# Nanobody mutations against GroES

The target is the co-chaperonin GroES: MSFKPLHDRIAIKPIENEEKTKGGIIIPDTAKEKPMQGEIVAVGNGVLNKNGEIYPLELKVGDKVLYGKWAGTEIEIKGEKLIVMKESDVFGIIN

The starting nanobody, numbered sequentially along its chain: DVQLVESGGGLVQPGGSLRLSCAASESIVKKYPIAWYRQGPGEQRELVAVIFPEGSTWYADSVKGRFTISRDNAKNMVYLLMSNLRPEDTAVYYCNRPRRLPWGQGTQVTVSS

Structure prediction before any mutation:
Amino acid sequence: MSFKPLHDRIAIKPIENEEKTKGGIIIPDTAKEKPMQGEIVAVGNGVLNKNGEIYPLELKVGDKVLYGKWAGTEIEIKGEKLIVMKESDVFGIIN
Amino acid sequence: DVQLVESGGGLVQPGGSLRLSCAASESIVKKYPIAWYRQGPGEQRELVAVIFPEGSTWYADSVKGRFTISRDNAKNMVYLLMSNLRPEDTAVYYCNRPRRLPWGQGTQVTVSS
């Protein structure tokens, strides 16, 4: 199912953090503001500028990104959990 | 809005070191995450390192162990200490709040023998 965010919003599918040690023991997450990774699965068309022109987003579907744990709103589309946020809530593209 | 100014770039040999500086208004370095980004020829601008208001940091896998982000809250400065530089680190480096602000001119880092 496609989902199309409006304006400057994007949809992210969260990627599981790999904070394990060798041997399979996961280090407990004690940080309050841990950054999260995700993949962009949908992007809005952009924001109308003061001249009436659409200013498109820099992020694209498929980009891997870093974002804040508290950013955005969780939604569920056909059993798939996504997070919707403004592009400005994303820290940046990671490779 | 707030302006961030990058400096400290230059030409350096592989294995060398540079320290980049990011000058910001005095009210933001302690309040918001500040990040370094880089953009190589023909590439998207990628996130390199982040320093968060509480002092924690995040690094891209490609630079872990070689780069260190730090700050001086009194001077409203953020730094990127780059060690053991490689040719693939060649890029224009930018600092910004991790959000869509106007990008500065950046500072060119070139790693070449």

All structures and binding outcomes here are computational predictions, not measurements.

## Trial 1: Arg99→Leu, Leu101→Arg

This CDR3 pair is predicted to boost binding over the starting design. Arg99 only grazes the target's Ser88 and Val90, whereas leucine packs against its hydrophobic Leu59 and Val90. Leu101 has no stable partner, but arginine lies against target Tyr55 and hydrogen-bonds to the Pro56 backbone.

The framework engages too: Gln44 hydrogen-bonds to target Asp63, while Arg45 forms a salt bridge and Trp103 a hydrogen bond with target Glu58. Either mutation could be responsible, and both enter the reference, the best design so far.

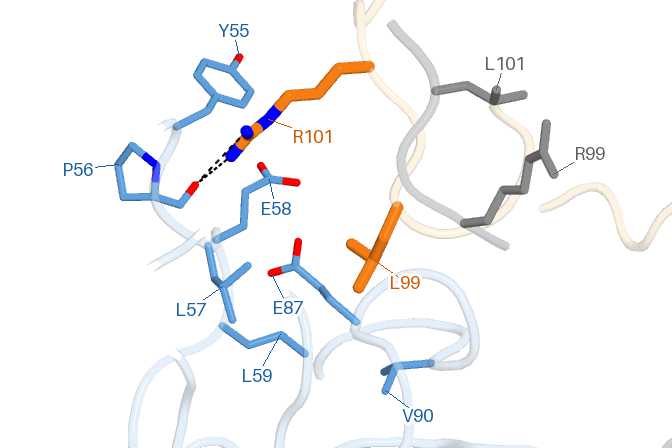
Arg99→Leu and Leu101→Arg near target Tyr55, Pro56, Leu59 and Val90, with old side chains gray, new ones orange and target residues blue. The close-ups each come from a single predicted structure, whose polar contacts are dashed; the text follows the consensus of the predictions, so the two can differ.

## Trial 2: Glu54→Thr, Trp58→Ile, Arg100→Tyr, Arg101→Ile

The variant ranks far below the reference, with no reliable pose to inspect. In the reference, CDR2's Trp58 covers target Pro35, Leu66 and Ile94, a patch isoleucine may be too small to span. Losing the arginines' hydrogen bonds to the target backbone could also matter.

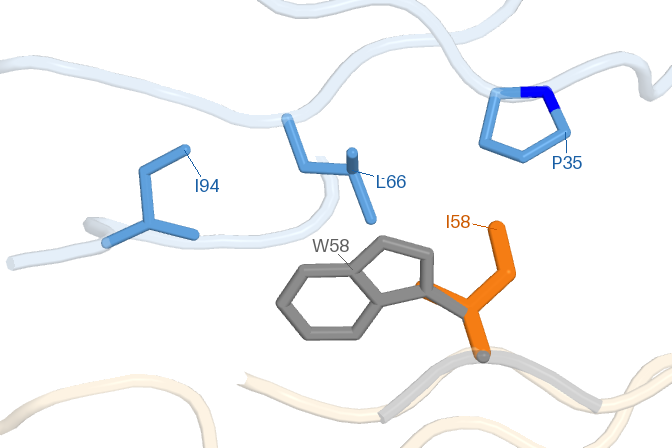
Trp58→Ile, overlaid on the reference pose, beside target Pro35, Leu66 and Ile94.

## Trial 3: Phe52→Leu, Arg101→Tyr

Predicted binding is much weaker, and the model cannot place the nanobody with confidence. Leucine removes the CDR2 ring that rests on target Pro35 and Phe91, while tyrosine may not reproduce Arg101's hydrogen bond to the target backbone.

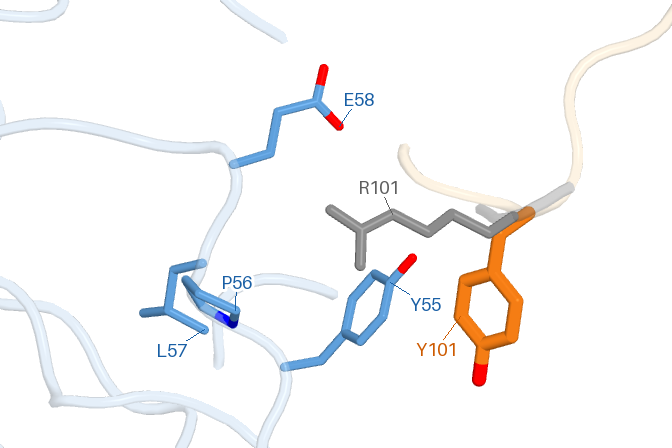
Arg101→Tyr near target Tyr55, Pro56 and Glu58.

## Trial 4: Trp58→Tyr, Pro98→Gly, Leu99→Arg, Arg101→Leu

Together these are expected to hurt badly, and no dependable complex emerges. They undo trial 1, shrink the ring at binder position 58 and remove the proline that contacts target Phe91, so several losses may add up.

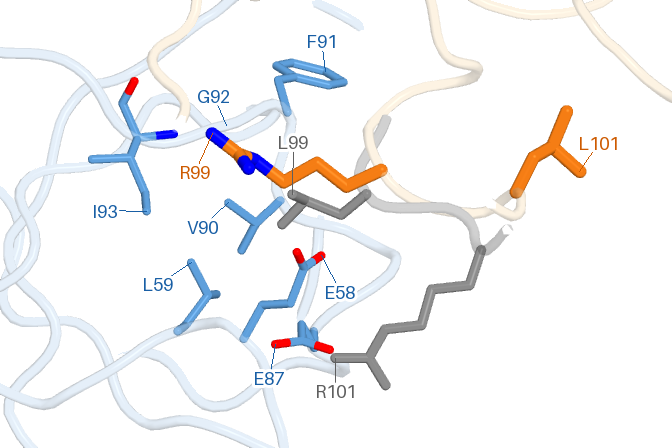
Leu99→Arg and Arg101→Leu, overlaid on the reference pose, near target Glu58, Leu59 and Val90.

## Trial 5: Val50→Glu, Glu54→Asp, Arg100→Glu, Arg101→Val

This set ranks far lower, its pose unresolved. Both CDR3 arginines disappear from a region of GroES bearing acidic Glu58, Glu87 and Asp89, where a new glutamate could be repelled. Binder Glu50 would also put charge near the target's nonpolar Leu66.

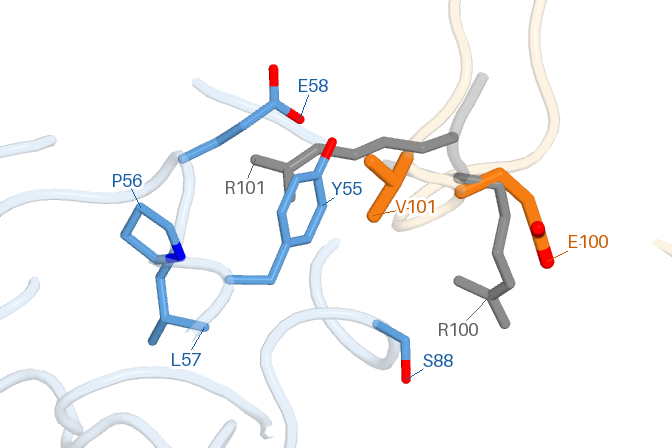
Arg100→Glu and Arg101→Val, overlaid on the reference pose, near target Tyr55, Pro56 and Ser88.

## Trial 6: Leu99→Met, Arg100→Trp

Predicted binding is essentially unchanged, so the reference stays. Methionine keeps target Val90 but trades Leu59 for Glu87 and Ser88. Tryptophan finds no lasting partner in place of Arg100's hydrogen bond to the target's Ser88 backbone. Bonds to target Glu58 and Pro56 also vanish, and the contacts do not explain why this costs so little.

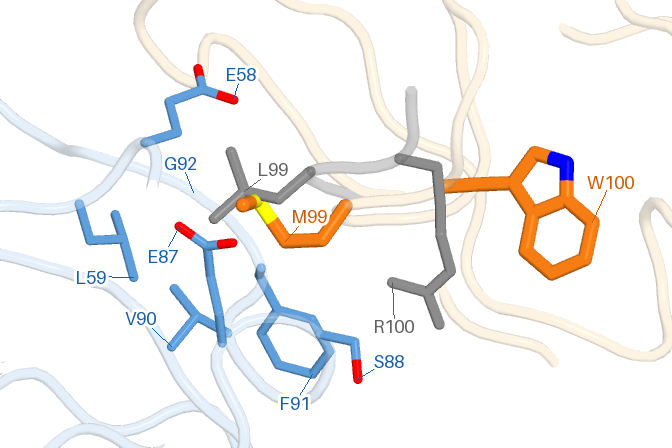
Leu99→Met and Arg100→Trp near target Leu59, Glu87, Ser88 and Val90.

## Trial 7: Lys30→Arg, Ser56→Asp, Thr57→Ile, Pro98→Arg

The nanobody is predicted to bind far more tightly, and all four mutations join the reference. Where Pro98 packs only on target Phe91, the longer arginine runs along Asp89, Val90 and Phe91 and hydrogen-bonds to the Ser88 backbone. Binder Leu99 gains a main-chain hydrogen bond with target Val90, while Pro33 and Tyr37 add packing on target Glu33 and Phe91, respectively.

Binder Arg30 and Ile57 have no stable contacts, and Asp56 merely brushes target Ile27. Arg98 is therefore the likeliest contributor, though it is not tested alone.

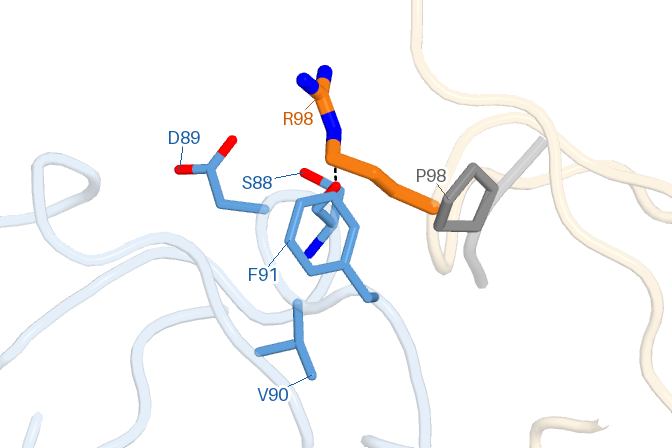
Pro98→Arg alongside target Ser88, Asp89, Val90 and Phe91.

## Trial 8: Pro53→Ile, Tyr59→Pro

The pair ranks about level with the reference and is not kept. Unlike the proline, Ile53 packs on target Glu33 and hydrogen-bonds to it through its own backbone. Binder Arg100 gains a salt bridge to target Asp89, and binder position 59 stays out of contact. Extra contacts evidently need not improve the prediction.

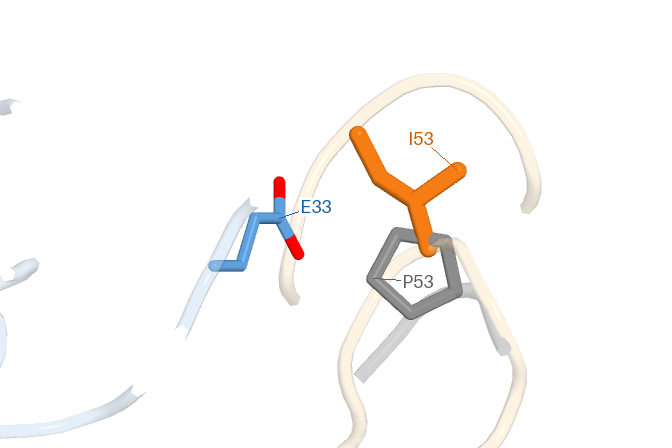
Pro53→Ile beside target Glu33.

## Trial 9: Pro33→Tyr, Phe52→Leu

These mutations are predicted to diminish binding sharply, leaving no trustworthy pose. In the reference, CDR1's Pro33 and CDR2's Phe52 both press on target Glu33 and Phe91. Tyrosine may crowd that shared site, while leucine may underfill it.

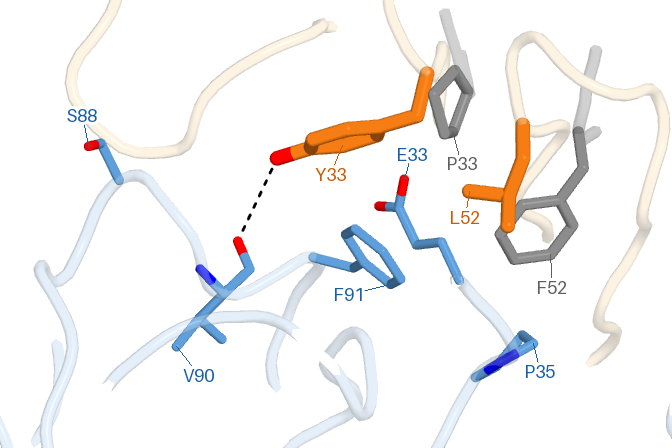
Pro33→Tyr and Phe52→Leu near target Glu33, Pro35 and Phe91.

## Trial 10: Arg100→Val, Arg101→Leu

Binding is predicted to be much worse, and placement becomes uncertain. In the current reference, Arg100 only skims target Ser88, but Arg101 bonds to the target's Pro56 backbone and forms a salt bridge with Glu87. Leucine's side chain can do neither, making Arg101 the more plausible loss.

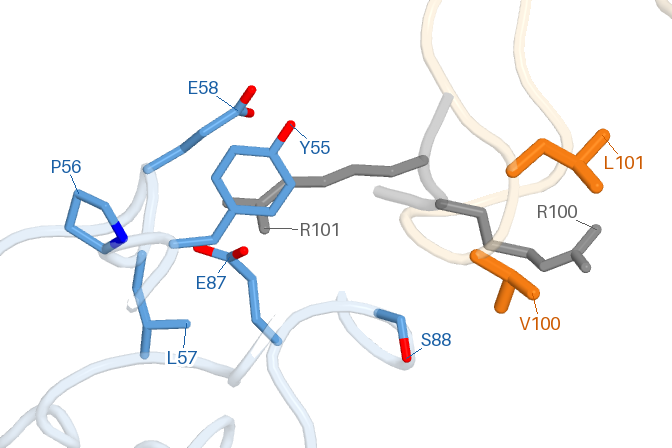
Arg100→Val and Arg101→Leu, overlaid on the reference pose, near target Pro56, Glu87 and Ser88.

## Trial 11: Pro33→Phe, Phe52→Arg, Ile57→Ala, Arg98→Gly

This combination ranks much lower, though it retains a pose. Binder Phe33 keeps target Phe91 but loses Glu33. Arg52 exchanges the ring's packing for a hydrogen bond to the target's Glu33 backbone, and Ala57 remains unengaged.

Gly98 only grazes the stretch that arginine covers. Binder Leu99 loses its bond to target Val90 and its packing on Phe91, and Arg101 loses its salt bridge. New packing by binder Val50, Trp58 and Arg100 apparently cannot compensate.

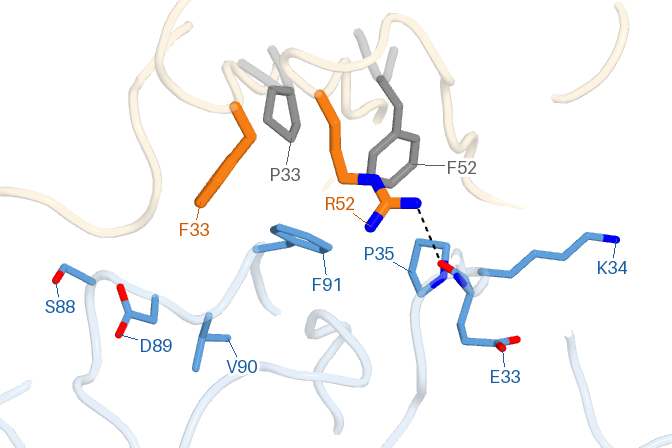
Pro33→Phe and Phe52→Arg near target Glu33, Pro35 and Phe91.

## Trial 12: Arg30→Lys, Asp56→Glu, Arg98→Gly, Arg101→Tyr

The design is predicted to bind far more weakly, with no convincing arrangement on GroES. The changes at binder positions 30 and 56 are conservative and peripheral, so suspicion falls on removing two arginines that bond to the target backbone.

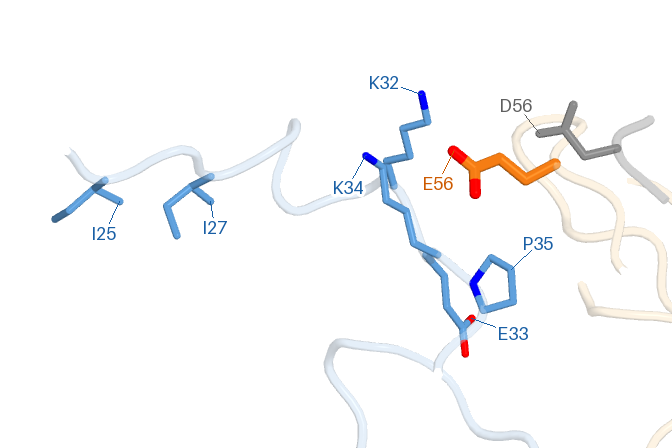
Asp56→Glu near target Ile27, Lys32 and Glu33.

## Trial 13: Pro33→Arg, Glu54→Lys, Ile57→Leu, Arg101→Gly

The ranking drops steeply, and the pose is unreliable. Glycine removes Arg101's polar contacts, while Arg33 replaces a compact residue against target Phe91 with a long, charged one. Binder Lys54 might also be repelled by target Lys32.

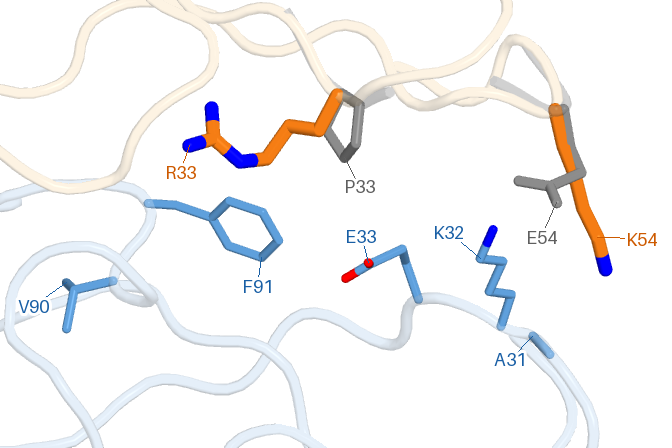
Pro33→Arg and Glu54→Lys, overlaid on the reference pose, near target Lys32, Glu33 and Phe91.

## Trial 14: Leu99→Ile, Arg101→Asn

Both together are expected to hurt considerably, and no clear pose remains. Leu99 nestles among target Leu59, Glu87, Val90, Phe91 and Gly92, where isoleucine's branch near the backbone may fit poorly. Asparagine lacks the reach and charge for Arg101's salt bridge.

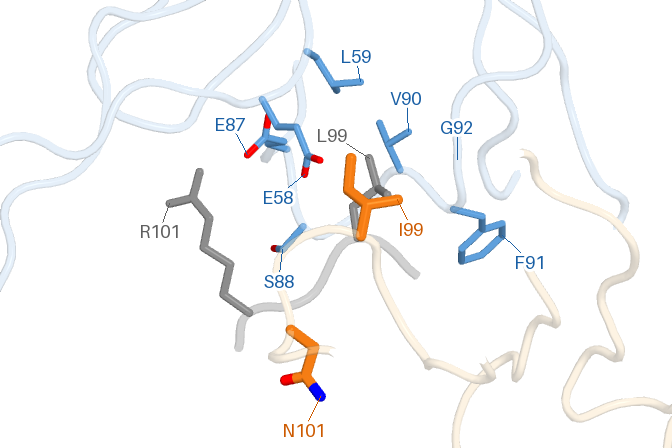
Leu99→Ile and Arg101→Asn near target Leu59, Glu87 and Val90.

## Trial 15: Arg98→Pro, Leu99→Arg

Restoring these starting residues ranks far lower, without a credible pose even though Arg101 remains. Proline gives up the hydrogen bond to target Ser88, and arginine brings charge to leucine's largely hydrophobic site. Where CDR3 carries its charge seems to matter.

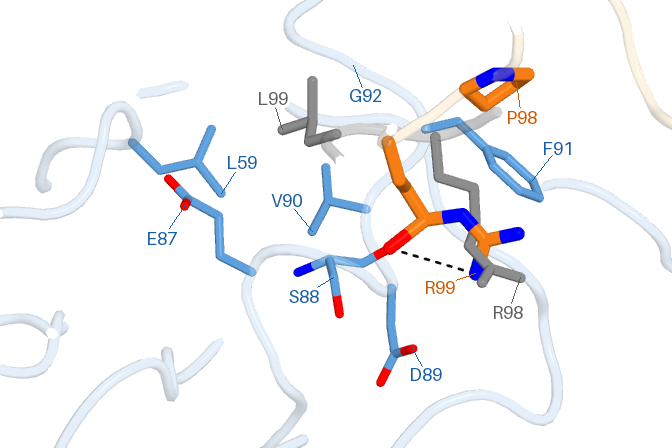
Arg98→Pro and Leu99→Arg near target Leu59, Ser88, Val90 and Phe91.

## Trial 16: Arg98→Lys, Arg101→Gln

Predicted binding falls markedly, and the model settles on no firm placement. Lysine keeps the charge but lacks arginine's flat, multi-donor guanidinium group, and neutral glutamine cannot form the salt bridge to target Glu87. Either could account for the drop.

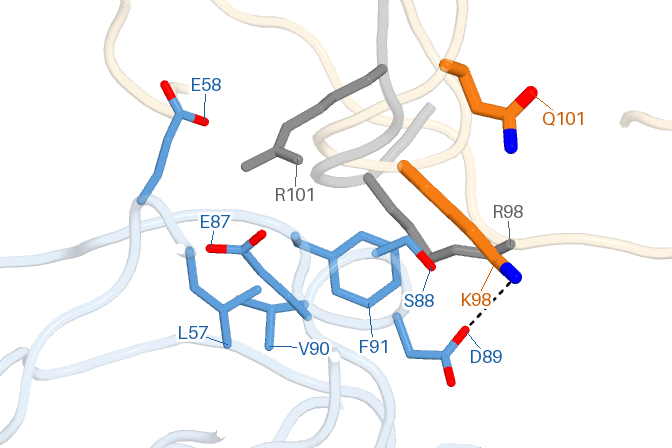
Arg98→Lys and Arg101→Gln near target Glu87, Ser88 and Phe91.

## Trial 17: Phe52→Ile, Leu99→Ile

This variant is predicted to bind much worse, again without an interpretable pose. Both original side chains pack on target Phe91, and isoleucine preserves their hydrophobicity but not their shape, which suggests that close fit matters here.

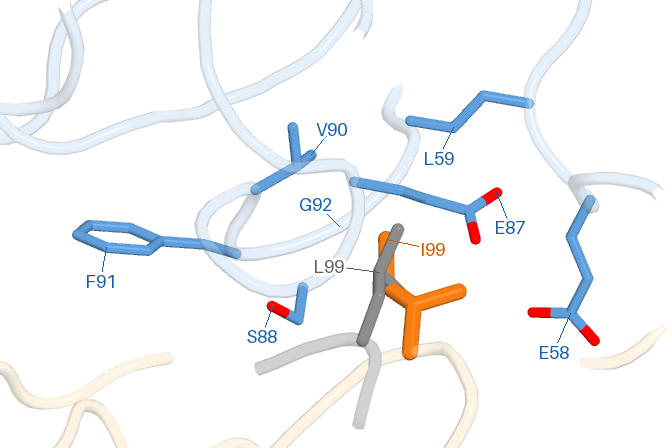
Leu99→Ile near target Leu59, Val90 and Phe91.

## What GroES asks of a binder

The best design combines the mutations of trials 1 and 7 and ranks far above the start, with a moderately confident predicted interface: DVQLVESGGGLVQPGGSLRLSCAASESIVRKYPIAWYRQGPGEQRELVAVIFPEGDIWYADSVKGRFTISRDNAKNMVYLLMSNLRPEDTAVYYCNRRLRRPWGQGTQVTVSS

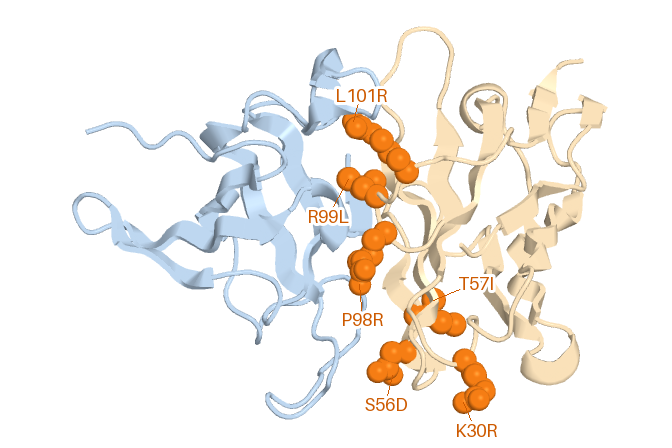
The final complex, with GroES pale blue, the nanobody pale orange and side chains that differ from the start as orange spheres.

The predictions favor a close-fitting surface around target Phe91 and the neighboring Pro35, Leu66 and Ile94. The binder supplies it with compact Pro33, aromatic Tyr37, Phe52 and Trp58, and Leu47, whose backbone also pairs with target Ile93.

In CDR3, they favor Arg98 along target residues 88–91, leucine at 99 against target Leu59 and Val90, and Arg101 reaching target Pro56 and Glu87. Methionine at 99 is tolerated in the one context tried. Framework Gln44, Arg45 and Trp103 provide polar partners for target Asp63 and Glu58, while binder positions 53, 59 and 100 appear more permissive.

The predictions argue against replacing Arg98, Arg101 or Phe52, enlarging Pro33, shrinking Trp58, or putting isoleucine or arginine at binder position 99. Since every trial combines mutations, each of these preferences remains an inference.